Student: The target is a CUB domain-containing protein from Spirurina, possibly just one domain of it: MNNGYPHPRDCNKCMCPSGYGGQYCERRPESPNCGENLRATYEWQTLDAKMGNYRYSDEMSYCHWWIEAGKNDIIEVKVESLSGTCSEGCIYGGLEIKANSDKRLTGYRFCCRRSNGKVMEAEGPLLPVILFNRKEYTQAEISYRIKRRR

The starting design is an 80-residue minibinder: MDYFEELKKMRLVEVYKQEDEPSLVHLFKDSNGKDYYVLAKLNENGEPNPNKSGKPYVVIDEDGKELQKLTKEEFKEVLS

Where do they meet?

Tutor: Mostly on target loops and a short strand. The binder's first strand and following loop run along target Thr106 to Cys112 and Gly89. Binder Leu39 and Lys41 meet target Glu88, binder Tyr37 and Ile60 rest on target Ile91, and the binder loop from Glu62 to Gly64 reaches target Tyr56, Asp58, Tyr92 and Arg134. All structures and binding effects here are model predictions, not experimental findings.

Student: What happens when the binder takes Glu14Val and Gln18Leu?

Tutor: Predicted binding is far weaker, with no reliable placement on the target. Glu14 pairs with target Arg109, and Gln18 hydrogen-bonds to the backbone of target Gly89. Greasy side chains can do neither job, but the two substitutions cannot be judged separately. The starting design remains the running best.

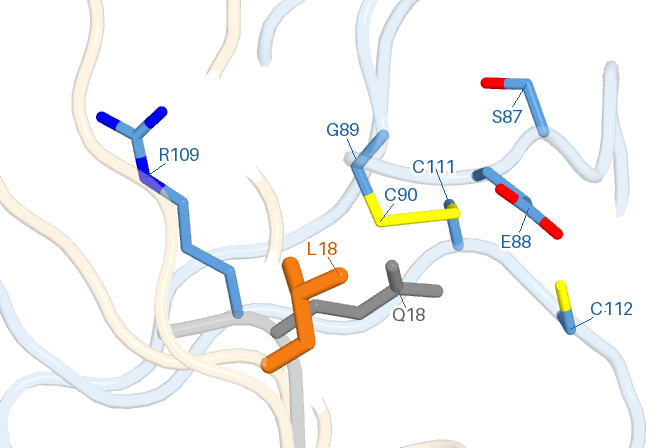
Gln18Leu near target Gly89, Cys90 and Arg109, with the old side chain gray, the new one orange and target residues blue. These views use one predicted model apiece and draw its polar contacts as dashes; the text follows the consensus of the predictions, so the two can differ.

Student: And Tyr37Trp?

Tutor: It comes out ahead in the prediction and becomes the running best. Both rings lie against target Ile91, but tryptophan lacks tyrosine's hydrogen bond to target Arg134. Elsewhere, binder Glu21 gains a salt bridge to target Arg114, and binder Glu62 rearranges its hydrogen bonds. The contacts at position 37 alone don't explain the gain.

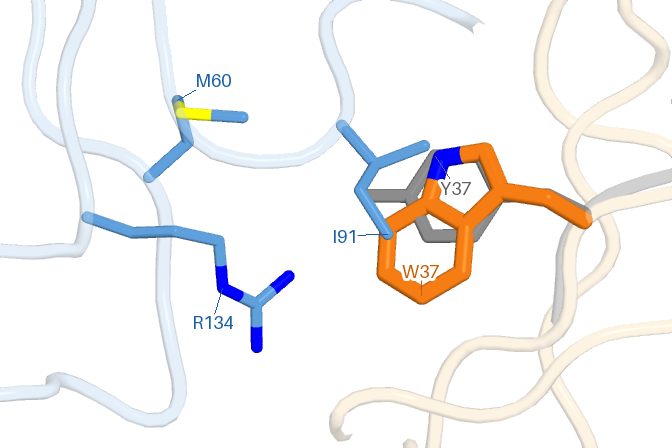
Tyr37Trp with target Met60, Ile91 and Arg134.

Student: How does Glu14Arg fare?

Tutor: Predicted binding is weaker, so it is dropped. Both side chains touch target Thr106, but the salt bridge to target Arg109 gives way to two neighboring positive charges. Their repulsion is a likely cost in this arrangement.

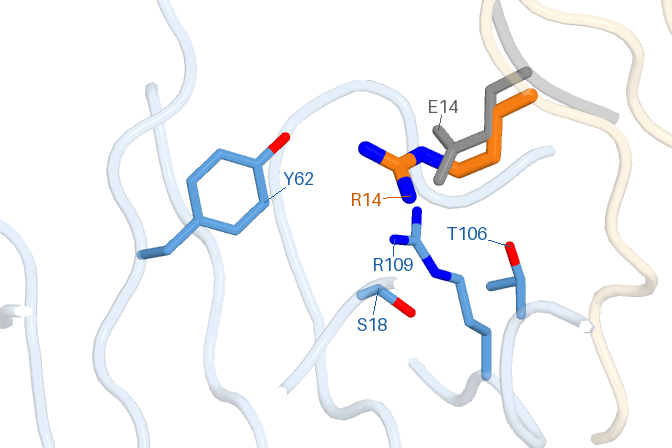
Glu14Arg with target Ser18, Thr106 and Arg109.

Student: What about Asp63Glu?

Tutor: The prediction is essentially unchanged, and Asp63 stays. Either residue hydrogen-bonds to target Tyr92 through the backbone, a contact that need not depend on side-chain length.

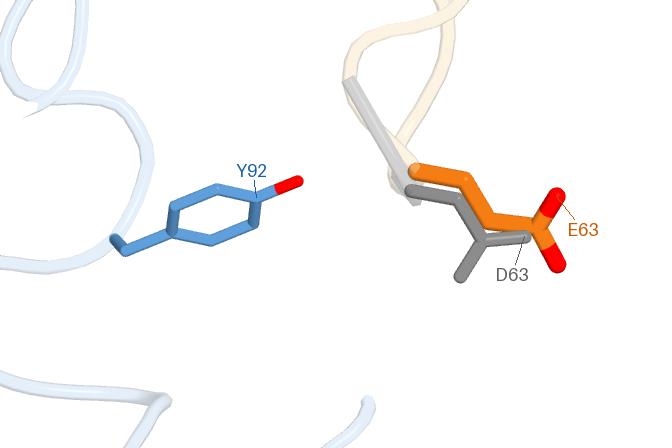
Asp63Glu beside target Tyr92.

Student: Suppose Val25Thr, Leu39Phe, Glu62Met and Gly64Ser come together?

Tutor: That design falls far behind in the prediction and is discarded. In the running best, Val25 lies on target Gly89, Leu39 on target Glu88, Glu62 pairs with target Arg134, and Gly64 makes a backbone bond to target Tyr92. No dependable pose emerges afterward, so the cause is unclear.

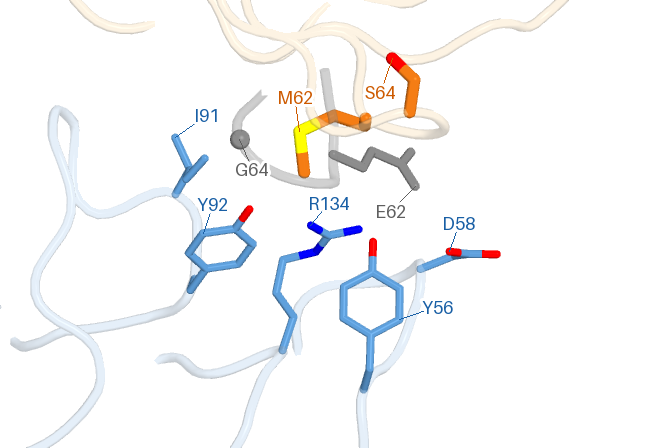
Glu62Met and Gly64Ser near target Tyr56, Asp58, Tyr92 and Arg134.

Student: What do Lys41Arg and Ile60Leu do?

Tutor: They give weaker predicted binding, and neither is kept. Arg41 forms a salt bridge with target Glu88, which lysine only grazes, while Leu60 loses isoleucine's contact with target Ile91. Leucine branches farther from the backbone and may fit less well, though neither substitution is isolated.

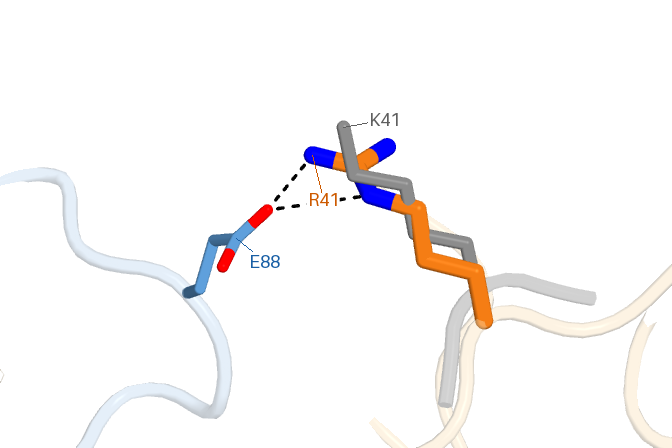
Lys41Arg beside target Glu88.

Student: And Lys17Arg with Gly64Phe?

Tutor: The design comes out level in the prediction, so the running best stands. Position 17 only brushes the target around Arg109 either way. Phe64 keeps the backbone bond to target Tyr92 and adds packing on target Glu88 and Ile91. There seems to be room for a ring, without an evident reward.

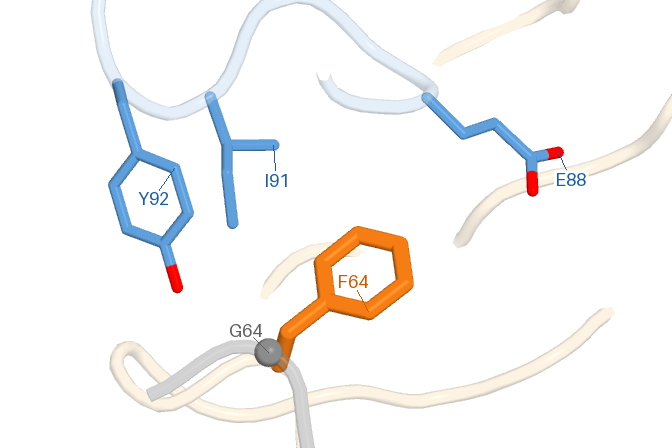
Gly64Phe with target Glu88, Ile91 and Tyr92.

Student: How about Lys17Gln, Lys29Glu, Lys41Ile and Asp61Asn?

Tutor: Predicted binding is weaker, and the set is dropped. These positions make only glancing contacts, and Glu29 loses lysine's with target Glu59. Elsewhere, binder Asp35 and Glu62 lose their salt bridges to target Arg134. Removing lysines near target Glu59 and Glu88 may also hurt the charge match.

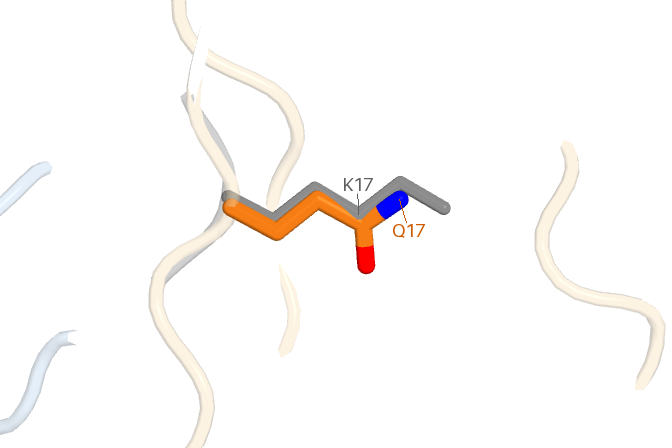
Lys17Gln, with no target residue close enough to be drawn.

Student: What comes of Val15Ala and Asp35Arg?

Tutor: Predicted binding holds steady, and neither is adopted. Ala15 makes a backbone bond to target Thr106, which valine scarcely touches in the running best. Arg35 gives up the salt bridge to target Arg134 and sits near its positive charge, but hydrogen-bonds to the backbone of target Asp58. Gains and losses may cancel.

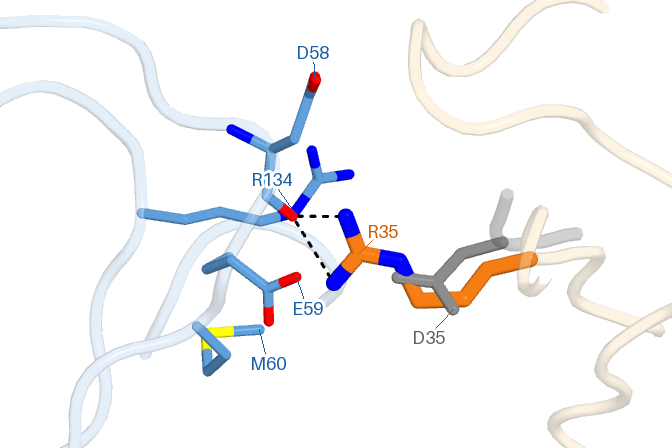
Asp35Arg with target Asp58, Glu59 and Arg134.

Student: And Glu14Gly, Glu19Gln, Lys29Leu and Ile60Phe?

Tutor: Predicted binding is much weaker, with no trustworthy pose, so none carries forward. The substitutions touch Glu14's pairing with target Arg109, Glu19's packing on target Tyr108 and Phe110, Lys29's slight contact with target Glu59, and Ile60's with target Ile91. Glycine could loosen the strand and phenylalanine could crowd the interface, but both are guesses.

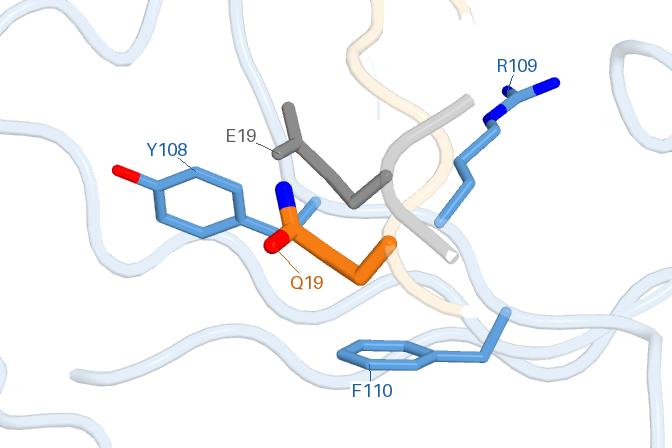
Glu19Gln with target Tyr108, Arg109 and Phe110.

Student: Where do Leu39His and Asp61Met leave things?

Tutor: Behind in the prediction, with the running best unchanged. His39 still lies against target Glu88, while Met61 loses aspartate's faint contact with target Ile91. Binder Ile60 also leaves Ile91, and binder Asp35 loses its salt bridge to target Arg134. The cost may come from disturbing those neighbors.

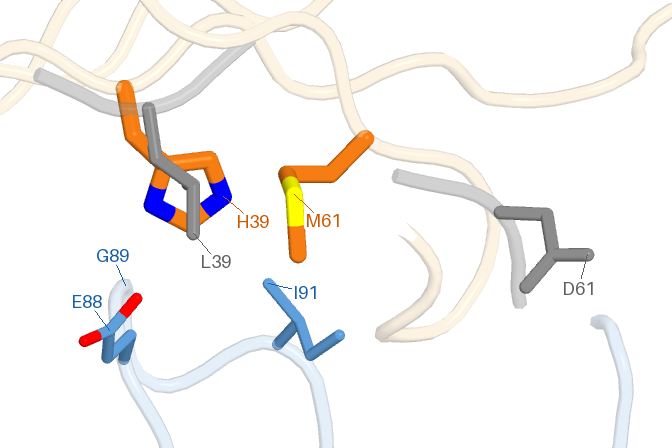
Leu39His and Asp61Met with target Glu88, Gly89 and Ile91.

Student: What about Leu39Ala with Lys41His?

Tutor: This pair comes out far behind in the prediction and is set aside. Neither new residue keeps contact with target Glu88, and binder Ile60 again leaves target Ile91. Lys41 is only lightly engaged beforehand, so I suspect that alanine is too short to replace leucine's packing.

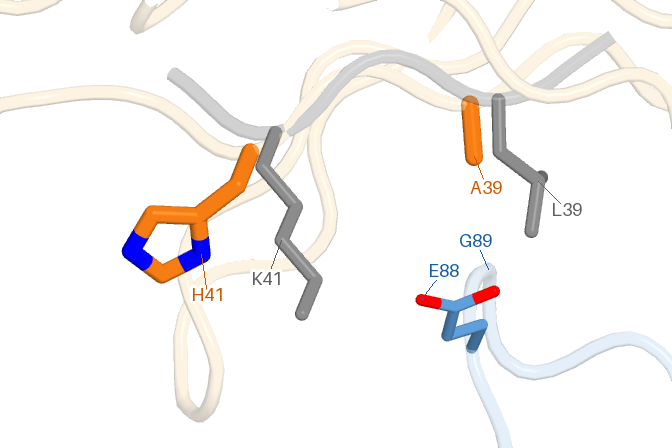
Leu39Ala and Lys41His near target Glu88 and Gly89.

Student: And Glu62Met with Asp63Tyr?

Tutor: Predicted binding is stronger, making this the running best. Glu62 pairs with target Arg134 but also sits near the negative target Asp58. Met62 instead packs on Asp58 and makes backbone bonds to target Tyr56 and Arg134. Tyr63 keeps the backbone bond to target Tyr92 and lays its ring against Tyr56. Less repulsion and more packing plausibly outweigh the lost salt bridges, including binder Asp35's. The credit belongs to the pair, since Glu62Met also appears in an earlier design that falls far behind.

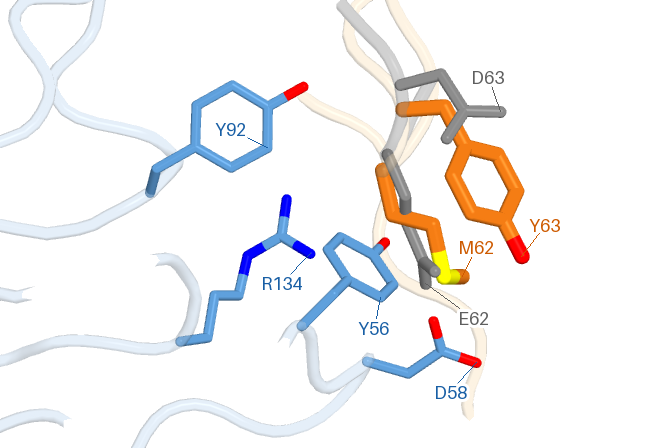
Glu62Met and Asp63Tyr with target Tyr56, Asp58, Tyr92 and Arg134.

Student: What happens with Asp20Ser and Trp37Tyr?

Tutor: The prediction hardly moves, so Asp20 and Trp37 stay. Asp20 hydrogen-bonds to target Ser115 and the backbone of target Cys111 and Cys112, whereas serine only skims that region. Tyr37 restores the bond to target Arg134, and binder Lys34 gains a salt bridge to target Asp58, which may compensate.

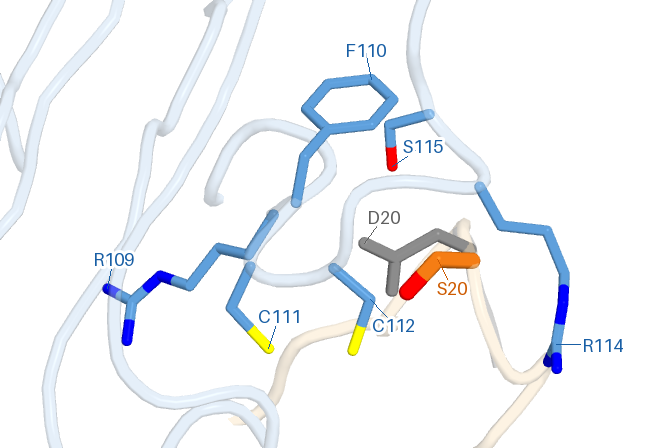
Asp20Ser with target Phe110, Cys111, Cys112 and Ser115.

Student: And Lys41Pro?

Tutor: Predicted binding is about the same, and Lys41 remains. Proline loses lysine's packing on target Glu88, suggesting that this contact contributes little. That adds to the suspicion about Leu39Ala in the earlier pair.

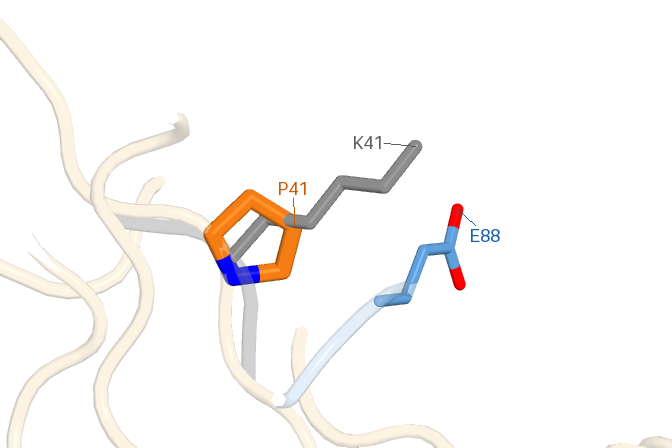
Lys41Pro beside target Glu88.

Student: How do Lys17Arg, Ser23Asp, Asp61Asn and Tyr63Trp fare?

Tutor: They come out far behind in the prediction and are dropped. The binder shifts on the target. Asp23 replaces serine's hydrogen bond to target Glu88 with a like charge beside it, a plausible penalty. Trp63 still meets target Tyr56 but loses the backbone bond to target Tyr92. Arg17 remains marginal, and Asn61 loses a light touch on target Ile91.

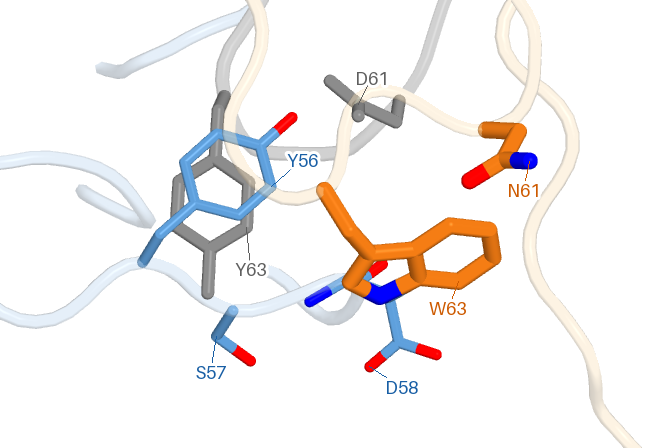
Tyr63Trp and Asp61Asn near target Tyr56, Ser57 and Asp58, with the old binder laid onto the new pose.

Student: What about Arg11Ala, Val13Ala, Glu14Leu and Val15Thr?

Tutor: Predicted binding shows no real change, so the running best holds. Positions 11 and 13 have no lasting target contact, and position 15 only grazes target Thr106. Leu14 gives up the salt bridge to target Arg109, which therefore looks dispensable here. Glu14Arg's earlier setback may owe more to repulsion than to losing that bridge.

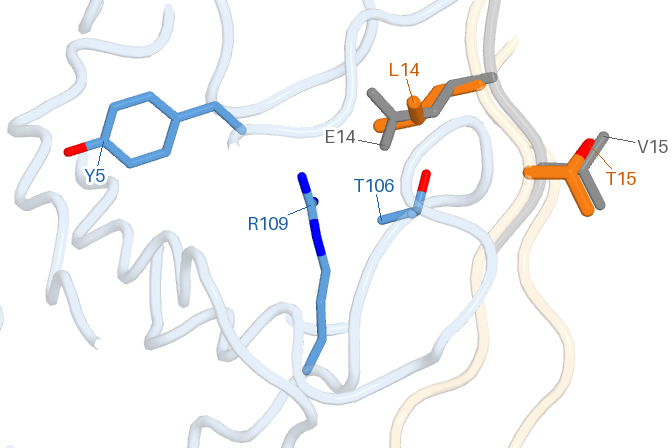
Glu14Leu and Val15Thr with target Tyr5, Thr106 and Arg109.

Student: And Asp20Asn, Ser23Gly, Lys41Arg and Tyr63Trp?

Tutor: Predicted binding is far weaker, and none is kept. Asn20 loses aspartate's hydrogen bonds around target Cys112, and Gly23 loses serine's to target Glu88. Arg41 pairs with Glu88, while Trp63 retains tyrosine's contacts. Since the Asp20Ser design holds level, position 20 may not be the whole explanation. Both designs that replace Ser23 fall far behind, but both also carry Trp63.

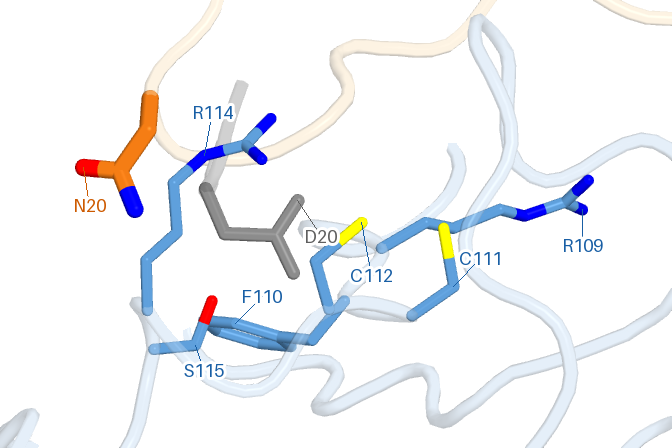
Asp20Asn with target Cys111, Cys112, Arg114 and Ser115.

Student: What do Glu14Arg, Glu19Val, Glu21Leu and Trp37Tyr give?

Tutor: The design comes out ahead in the prediction and becomes the running best. This time Arg14 lies on target Ser18 and hydrogen-bonds to the backbone of target Cys16, with no sign of the earlier repulsion from target Arg109. Val19 preserves glutamate's packing on target Tyr108 and Phe110 and its backbone bond to Arg109. Leu21 trades a salt bridge to target Arg114 for packing on target Glu88, while still touching Cys112. Tyr37 regains its bond to target Arg134, and binder Lys34 and Asp35 pair with target Asp58 and Arg134, respectively. Nonpolar side chains plausibly suit the aromatic rings and cysteine, but no single substitution can take the credit.

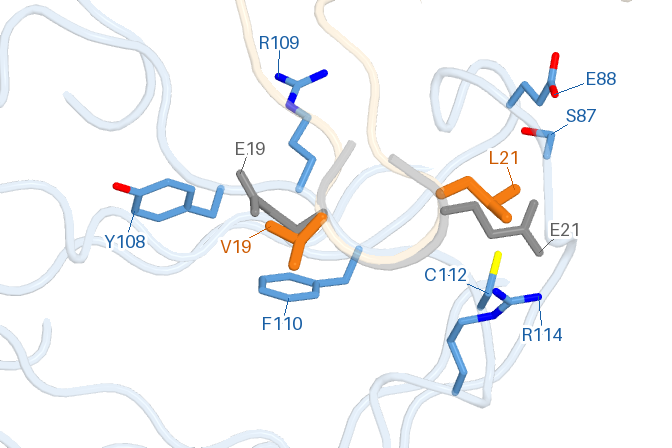
Glu19Val and Glu21Leu with target Glu88, Tyr108, Phe110, Cys112 and Arg114.

Student: Which design is best overall?

Tutor: That last one, with far stronger predicted binding than the start and a confidently modelled interface. It carries Glu14Arg, Glu19Val, Glu21Leu, Glu62Met and Asp63Tyr, with position 37 back to tyrosine.

Its sequence is: MDYFEELKKMRLVRVYKQVDLPSLVHLFKDSNGKDYYVLAKLNENGEPNPNKSGKPYVVIDMYGKELQKLTKEEFKEVLS

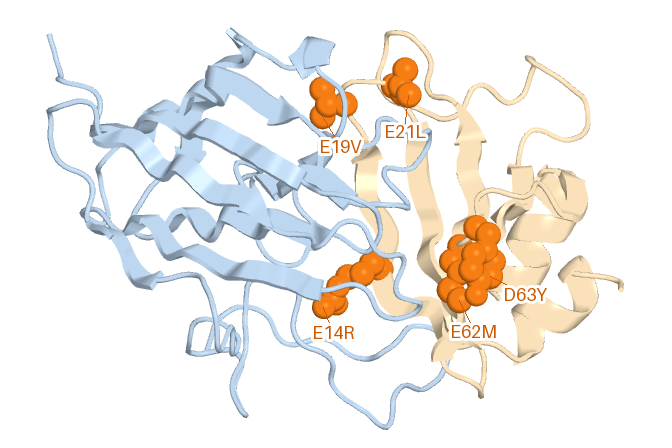
The whole final complex, with the target pale blue, the binder pale orange and side chains that differ from the start as orange spheres.

Student: So what does this target want from a binder?

Tutor: The predictions favor a strand and loop that hydrogen-bond along the target's backbone, with binder Tyr16 and Gln18 reaching target Gly89, and positions 17 and 19 pairing with target Arg109. They favor nonpolar residues at binder positions 19 and 21, against target Tyr108, Phe110 and Cys112. Asp20 fits the backbone around Cys112, though the design with serine holds level.

Across the middle, they favor keeping binder Leu39 against target Glu88, and tyrosine or tryptophan at 37 against target Ile91. Binder Ser23 and Ile60 are prudent to keep, though neither is a prominent contact in the final model. Toward target Tyr56 and Asp58, they favor methionine and tyrosine over acids at binder positions 62 and 63. Position 41 seems tolerant.

They suggest avoiding a positive side chain aimed at target Arg109, an acid beside target Glu88, a very small residue at binder position 39, and perhaps tryptophan at 63. Most of this rests on grouped substitutions, and positions 14 and 37 show that the same residue can fare differently as the rest of the design changes.